Biochemist: The starting design is an 83-residue minibinder, and its target is a bacterial LSM domain-containing protein.

Target sequence: MQETARTYKRDFRNITLRTTDGSTIRGRVNLGVKERVSDLFTRSEQPFIILTDASLRDGIGKVLFINKAHIVWAEPED

Starting binder: SMKVSATLEGDIYVVTIELVDRDGNERTINAEVAAKGSTPKILKMAAKMLAELVGIEVELEQIPSDDPNIVKFRVLKQRFLNQ

Predicted structure:
């Protein structure tokens, strides 16, 4: 039962990132009203992509701030 | 009141915010940022973005820390965001 999930009206999207060190990182991005995943990458004033519920190493449910300069590509999951 | 810091742990900084939410509950939230390339200015921005993730807008100023592995911030302003 996930009662608290209703307090956010955000659109979470699964995404996979490839970083310059060759790692693949999976997590979720939080899209605001009318935002697309591409907007997160073109926004010049924010150097980070924020991944929630990210899986990295043996961590689960982490929040990771990934520097855009270290992202080779990103793939939204539909 | 709100406390904001970033602690160097190996090859990452753990950015931590201790806050009191709208309902008066104490919360601790954190995020990991790669240490390489993370200046105090970058860590300040990460902390600001972390607060915004939970609906709080902040203005921060780095202050001196007695632990070289810790970057401390003073909260100059904070407000809950309308969502």
């Amino acid at each position: 039962m996930q009662e608290t999930a209703r307090t956010y009206k955000r659109d979470f999207r699964n995404i996979t990132l490839r970083t310059t060190d060759g790692s693949t990182i999976r997590g979720r991005v939080n899209l605001g009203v009318k935002e697309r995943v591409s907007d997160l990458f073109t926004r010049s004033e924010q150097p980070f992509i924020i991944l929630t519920d990210a899986s990295l190493r043996d961590g689960i449910g982490k929040v990771l701030f990934i520097n855009k300069a270290h992202i080779v590509w990103a793939e939204p999951e539909d | 009141s709100m406390k904001v810091s970033a602690t160097l742990e190996g090859d990452i900084y753990v950015v931590t915010i201790e806050l009191v939410d709208r309902d008066g509950n104490e919360r601790t939230i954190n995020a990991e940022v790669a240490a390489k390339g993370s200046t105090p200015k970058i860590l300040k921005m990460a902390a600001k973005m972390l607060a915004e993730l939970v609906g709080i807008e902040v203005e921060l100023e780095q202050i001196p820390s007695d632990d070289p592995n810790i970057v401390k911030f003073r909260v100059l302003k904070q407000r809950f965001l309308n969502q």

How does it sit on the target?

Structural biologist: It has no placement we can trust. Every structure and binding change here is computed by a model, and none is measured. Each candidate carries replacements in the binder and is compared with the working design, the best one so far.

Biochemist: What happens with leucine 53 to glutamate, in the binder's helix?

Structural biologist: Leu53 has no reliable contacts to describe. The replacement is computed to be favorable and enters the working design. Glu53 rests against target Ile50 and Thr52, while its backbone hydrogen-bonds to target Tyr8 and Arg10. Glutamate may suit a partly exposed site, packing with its stem while its tip stays hydrated.

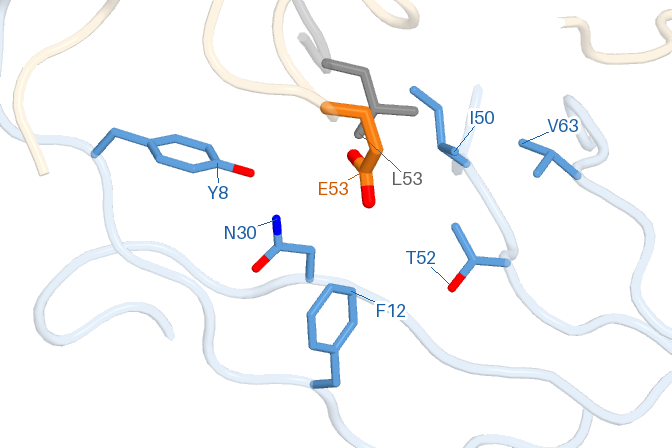
Leucine 53 (gray) to glutamate (orange), with target residues in blue, including Tyr8, Ile50 and Thr52. These views use one predicted model apiece and draw its polar contacts as dashes; only those that persist from model to model count as bonds in the text.

Biochemist: And its neighbor, glutamate 52 to lysine?

Structural biologist: Glu52 forms a salt bridge with target Arg6. Lysine is computed to be unfavorable, so glutamate stays. The binder's placement becomes uncertain, plausibly because an attraction to the arginine turns into repulsion.

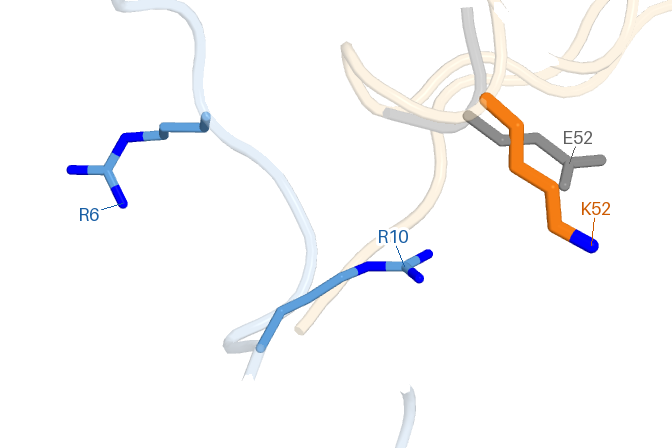
Glutamate 52 to lysine, with target Arg6 and Arg10.

Biochemist: What about asparagine 30 to tyrosine, in the third strand?

Structural biologist: Binder Asn30 only grazes target Val63. This candidate is computed to be strongly unfavorable and has no dependable binding arrangement. Such a faint original contact does not explain the loss.

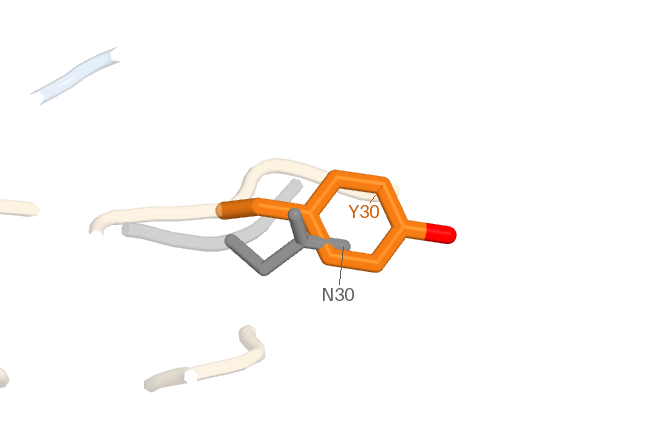
Asparagine 30 to tyrosine, with no target residue near enough to draw.

Biochemist: Suppose two loop positions change together, serine 38 to isoleucine and asparagine 82 to proline.

Structural biologist: Ser38 has no consistent partner. Asn82 lies against target Ala5 and shares backbone hydrogen bonds with target Arg6 and Tyr8. The pair is computed to be strongly favorable, and both are carried forward. Ile38 brushes target Phe48, and Pro82 keeps the backbone bond to Tyr8. Isoleucine adds nonpolar surface and proline may stiffen the tail, but their contributions cannot be separated.

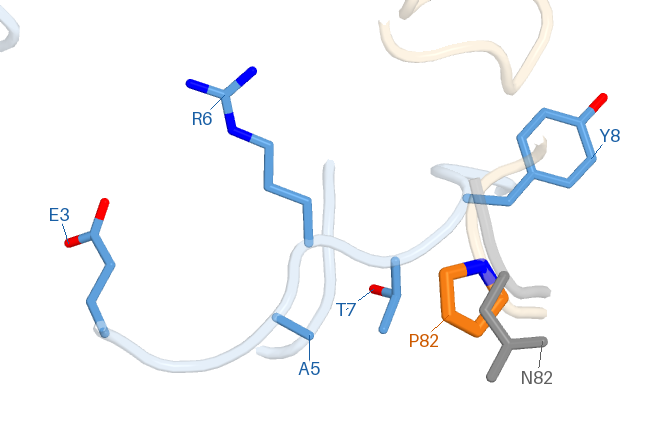
Asparagine 82 to proline, with target Ala5, Arg6, Thr7 and Tyr8.

Biochemist: How does valine 15 to arginine fare, in the second strand?

Structural biologist: Val15 sits against target Phe65. Arginine here is computed to be highly unfavorable, and the model cannot place the binder reliably. A long, charged side chain probably fits poorly where a compact nonpolar one meets the ring.

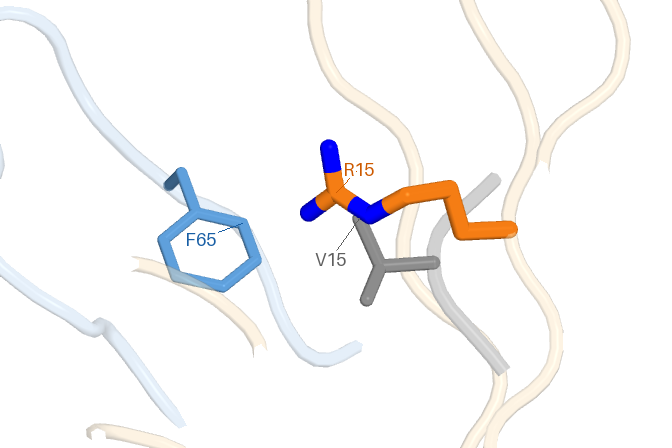
Valine 15 to arginine, overlaid on the earlier design's pose, with target Phe65.

Biochemist: What about glutamate 32 to glutamine, in the third strand, with methionine 49 to tyrosine, in the helix?

Structural biologist: Glu32 makes a salt bridge with target Lys62 and pairs its backbone with target Val63 and Phe65. Met49 touches target Gln46, Phe48 and Ile50. Together the replacements are computed to be very unfavorable, leaving the docking unresolved. The lost charge, the bulky ring or both could be responsible.

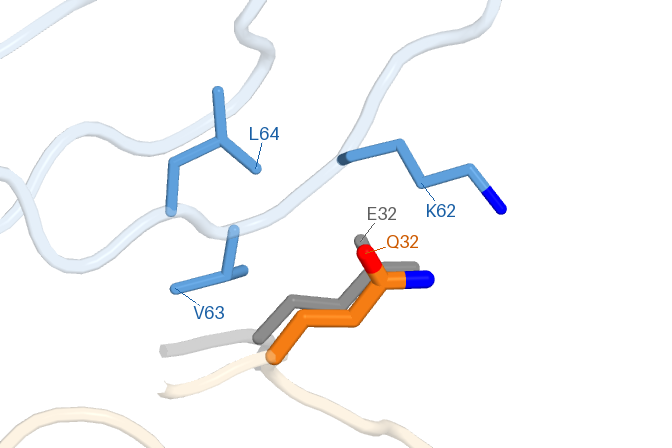
Glutamate 32 to glutamine, with target Lys62, Val63 and Leu64.

Biochemist: And asparagine 30 to glutamate with proline 82 to glutamate?

Structural biologist: Binder Asn30 skims target Val63, and Pro82 has its backbone bond to target Tyr8. The combination is computed to be about neutral, so the working design stands. Glu30 still skims Val63, while Glu82 makes backbone bonds with target Arg6 and Tyr8. Main-chain pairing is open to many side chains, which may explain why proline seems dispensable.

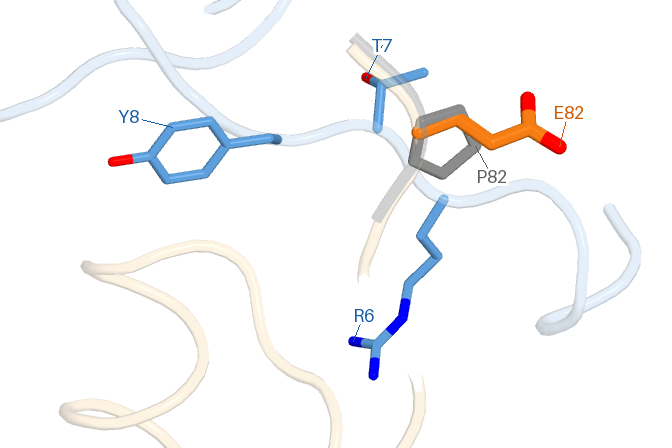
Proline 82 to glutamate, with target Arg6, Thr7 and Tyr8.

Biochemist: In the helix, what does methionine 45 to tyrosine do?

Structural biologist: Met45 leans on target Pro47. The replacement is computed to be unfavorable. Tyr45 touches target Gln46 and Pro47 and hydrogen-bonds to the backbone of target Glu45, but binder Met49 loses its contact with Gln46. The rigid ring may disturb neighboring packing by more than the new bond repays.

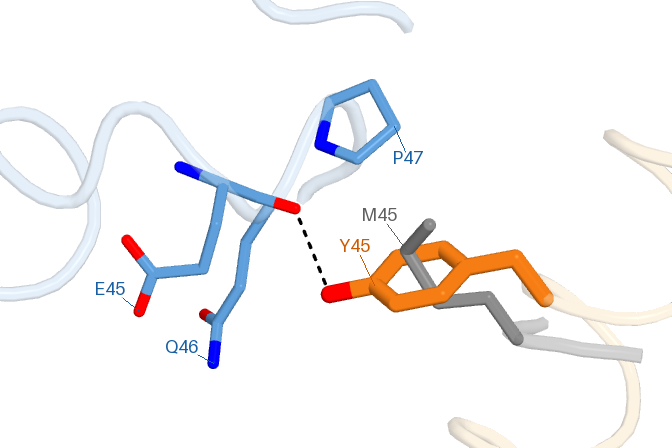
Methionine 45 to tyrosine, with target Glu45, Gln46 and Pro47.

Biochemist: And alanine 46 to leucine, next along the helix?

Structural biologist: Ala46 faces target Phe48 and Phe65, touching both. Leucine is computed to be favorable and joins the working design. It contacts the same rings, while binder Ile38 and Met45 now settle against Phe48, and binder Leu50 against Phe65. The larger side chain probably fills spare room and consolidates a hydrophobic cluster.

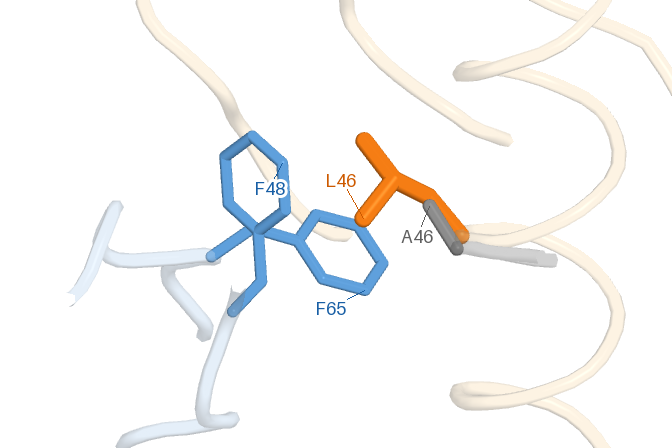
Alanine 46 to leucine, with target Phe48 and Phe65.

Biochemist: What of leucine 46 to tryptophan, combined with proline 82 to tyrosine?

Structural biologist: Leu46 meets those phenylalanines. Pro82 now lies against target Arg6 and Thr7, still bonded to the backbone of target Tyr8. This candidate is computed to be strongly unfavorable, with no trustworthy placement. Tryptophan may overfill the cluster, although the tail replacement could also contribute.

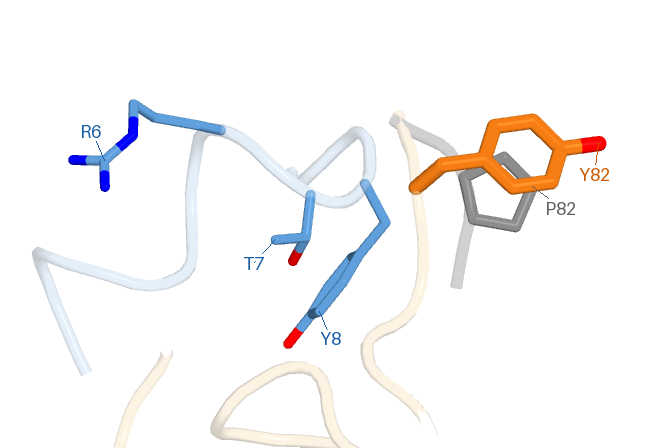
Proline 82 to tyrosine, with target Arg6, Thr7 and Tyr8.

Biochemist: Staying in the tail, how about leucine 81 to methionine?

Structural biologist: Leu81 lies along target Arg6, Thr7 and Tyr8. Methionine is computed to make little difference and is not adopted. It keeps the same partners, so either nonpolar side chain seems able to cover this loop.

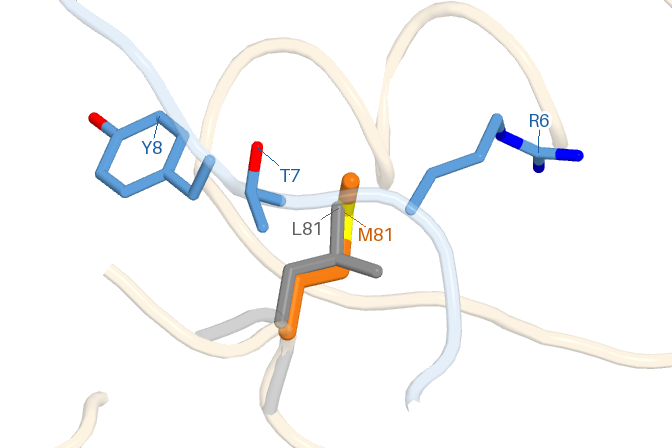
Leucine 81 to methionine, with target Arg6, Thr7 and Tyr8.

Biochemist: What follows from leucine 50 to glutamate, in the helix?

Structural biologist: Leu50 presses against target Phe65. The computed effect is highly unfavorable, and the binder's position becomes doubtful. Burying a carboxylate beside that ring would likely strip it of water without supplying a partner for its charge.

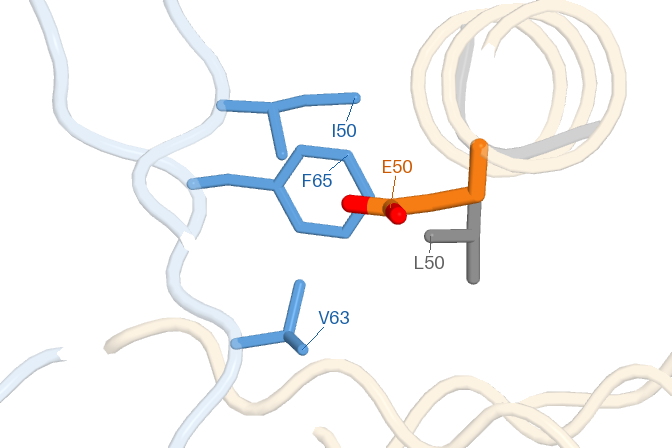
Leucine 50 to glutamate, overlaid on the earlier design's pose, with target Ile50, Val63 and Phe65.

Biochemist: And glutamate 53 to threonine?

Structural biologist: In the current working design, Glu53 rests on target Asn30 and Ile50. Threonine is computed to be unfavorable. It retains only Ile50, while binder Leu50 loses target Phe65 and binder Pro82 loses target Thr7. A short, branched residue may lack the necessary reach, and it generally suits helices less well.

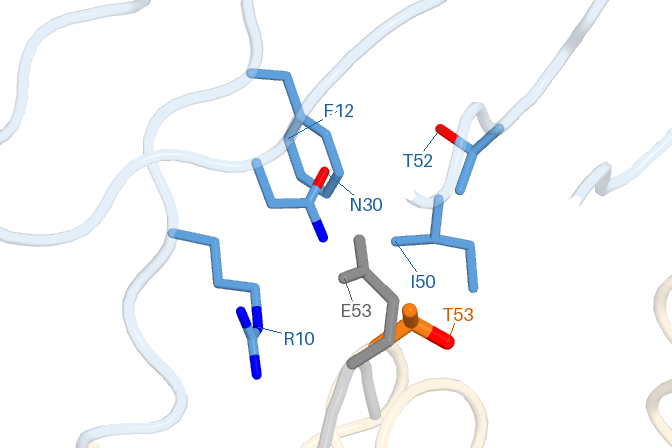
Glutamate 53 to threonine, with target residues including Asn30, Ile50 and Thr52.

Biochemist: How does methionine 49 to glutamine compare?

Structural biologist: Met49 now contacts target Phe48 and Ile50. This replacement is computed to be roughly neutral, and methionine stays. Gln49 keeps the Ile50 contact and hydrogen-bonds to the backbone of Phe48. With a side chain of similar length, that bond may offset the lost packing.

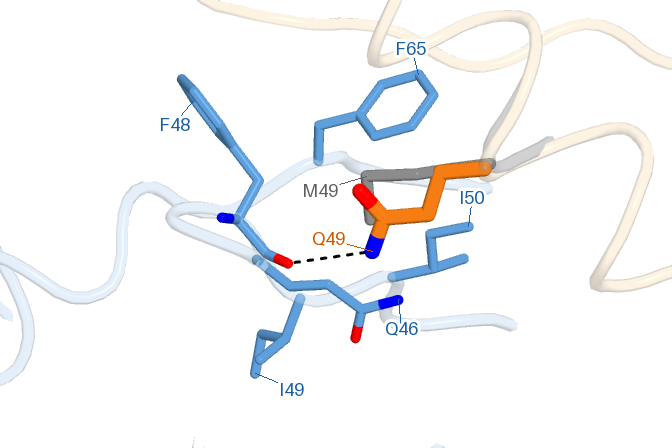
Methionine 49 to glutamine, with target residues including Phe48 and Ile50.

Biochemist: What about serine 5 to threonine, in the first strand?

Structural biologist: Ser5 makes no lasting contact with the target. Binding is computed to be essentially unchanged, so serine remains. Thr5 finds no partner either, presumably because it lies outside the interface.

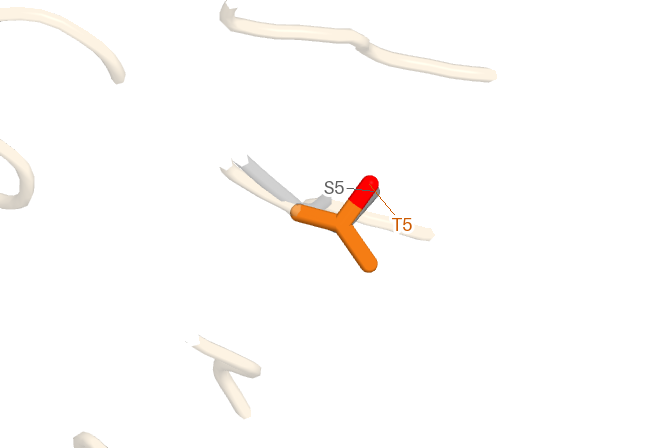
Serine 5 to threonine, with no target residue near enough to draw.

Biochemist: Suppose we combine alanine 31 to glutamine, in the third strand, with glutamate 53 to leucine.

Structural biologist: Ala31 nestles against target Val63 and Phe65, and Glu53 against target Asn30 and Ile50. The pair is computed to be very unfavorable. Gln31 keeps alanine's partners and hydrogen-bonds to the Val63 backbone. Leu53 touches target Ile50, Thr52 and Val63 and makes a backbone bond with target Tyr8.

However, the binder shifts. Its Met45 gains target Gln46 and its Pro82 backbone gains a bond to Tyr8, but its Val15 leaves Phe65, and its Glu32 loses both the salt bridge to target Lys62 and the backbone bond to Val63. The new contacts apparently cannot compensate for disturbed strand pairing. Leucine already trails glutamate in the first comparison, so glutamine cannot be assigned the whole loss.

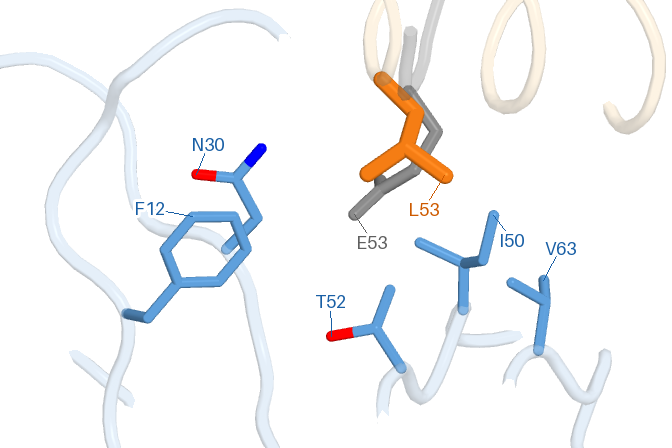
Glutamate 53 to leucine, with target Asn30, Ile50, Thr52 and Val63.

Biochemist: What does leucine 46 to aspartate do?

Structural biologist: Leu46 is seated against target Phe48 and Phe65. Aspartate is computed to be strongly unfavorable, and no reliable complex emerges. It probably removes hydrophobic packing while putting a charge in a poorly hydrated spot.

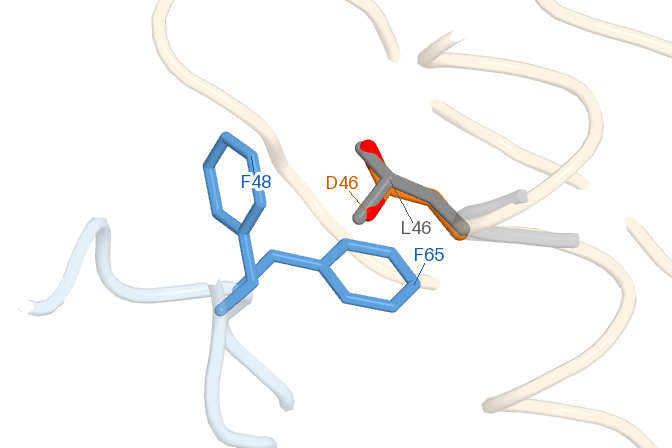
Leucine 46 to aspartate, overlaid on the earlier design's pose, with target Phe48 and Phe65.

Biochemist: And leucine 46 to tyrosine?

Structural biologist: Starting from the same leucine contacts, this candidate is also computed to be strongly unfavorable. Tyr46 still touches both rings, but binder Val33, Ile38 and Ile42 all lose target Phe48. Tyrosine seems too bulky to let its neighbors pack. That fits a site where alanine is small and leucine is closer to the available volume.

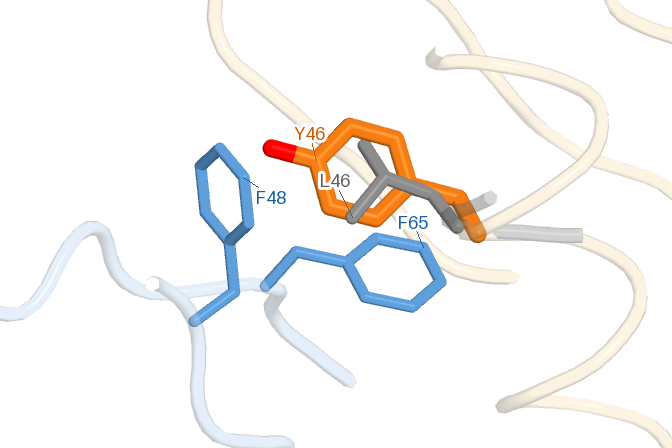
Leucine 46 to tyrosine, with target Phe48 and Phe65.

Biochemist: How about valine 54 to leucine, in the helix?

Structural biologist: Val54 makes glancing contact with target Tyr8. The computed result is about neutral, and valine is kept. Leu54 touches Tyr8 just as lightly, so the extra carbon appears to add little.

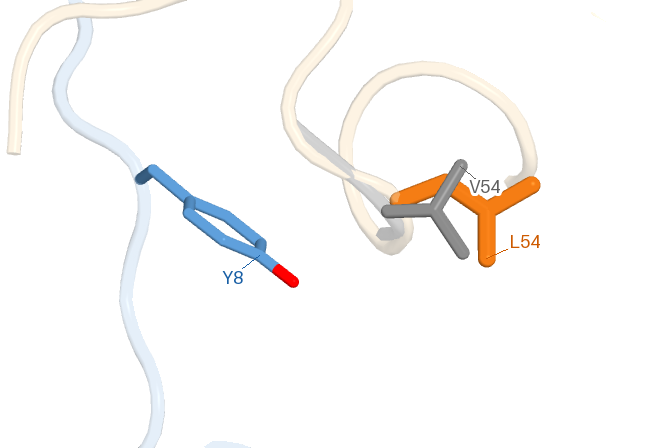
Valine 54 to leucine, with target Tyr8.

Biochemist: Which design ranks best overall?

Structural biologist: The one carrying serine 38 to isoleucine, alanine 46 to leucine, leucine 53 to glutamate and asparagine 82 to proline. Its binding is computed to be far more favorable than the start's, and its interface is predicted with confidence.

Final binder: SMKVSATLEGDIYVVTIELVDRDGNERTINAEVAAKGITPKILKMLAKMLAEEVGIEVELEQIPSDDPNIVKFRVLKQRFLPQ

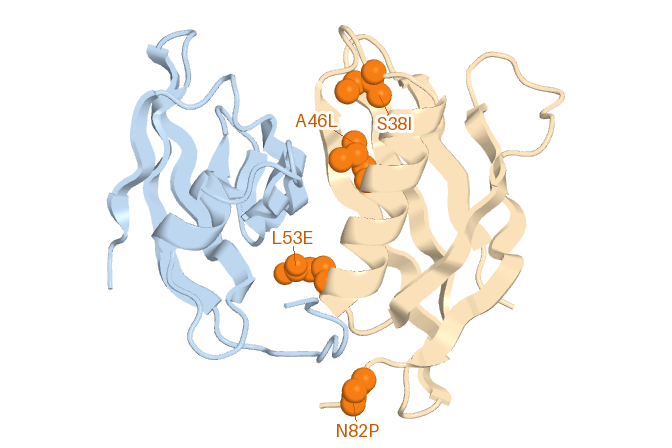
The final complex, with the target pale blue, the binder pale orange and side chains that differ from the start as orange spheres.

Biochemist: So what does this target want from a binder?

Structural biologist: The predictions favor a closely fitted nonpolar surface over target Phe48 and Phe65. Binder Leu46 and Val33 touch both rings. Binder Ile38, Ile42, Met45 and Met49 cover Phe48, while binder Val15, Ala31 and Leu50 cover Phe65. Of the residues compared at binder position 46, medium-sized, aliphatic leucine does best.

Around that center, they favor glutamates: binder Glu52 for its salt bridge to target Arg6, and binder Glu53 reaching target Asn30 and Ile50. Binder Glu32 pairs with the target strand and bridges to target Lys62, though no candidate tests it alone. The binder's tail, Leu81 through Gln83, follows the target loop from Arg6 to Tyr8.

The predictions tolerate glutamine at binder position 49 and conservative replacements at 5, 54 and 81. They argue against arginine at 15, acidic residues at 46 or 50, lysine at 52, leucine or threonine at 53, and tyrosine at 30, 45 or 46. Above all, they favor keeping charge off the target's phenylalanines and filling the space around them without crowding neighboring contacts.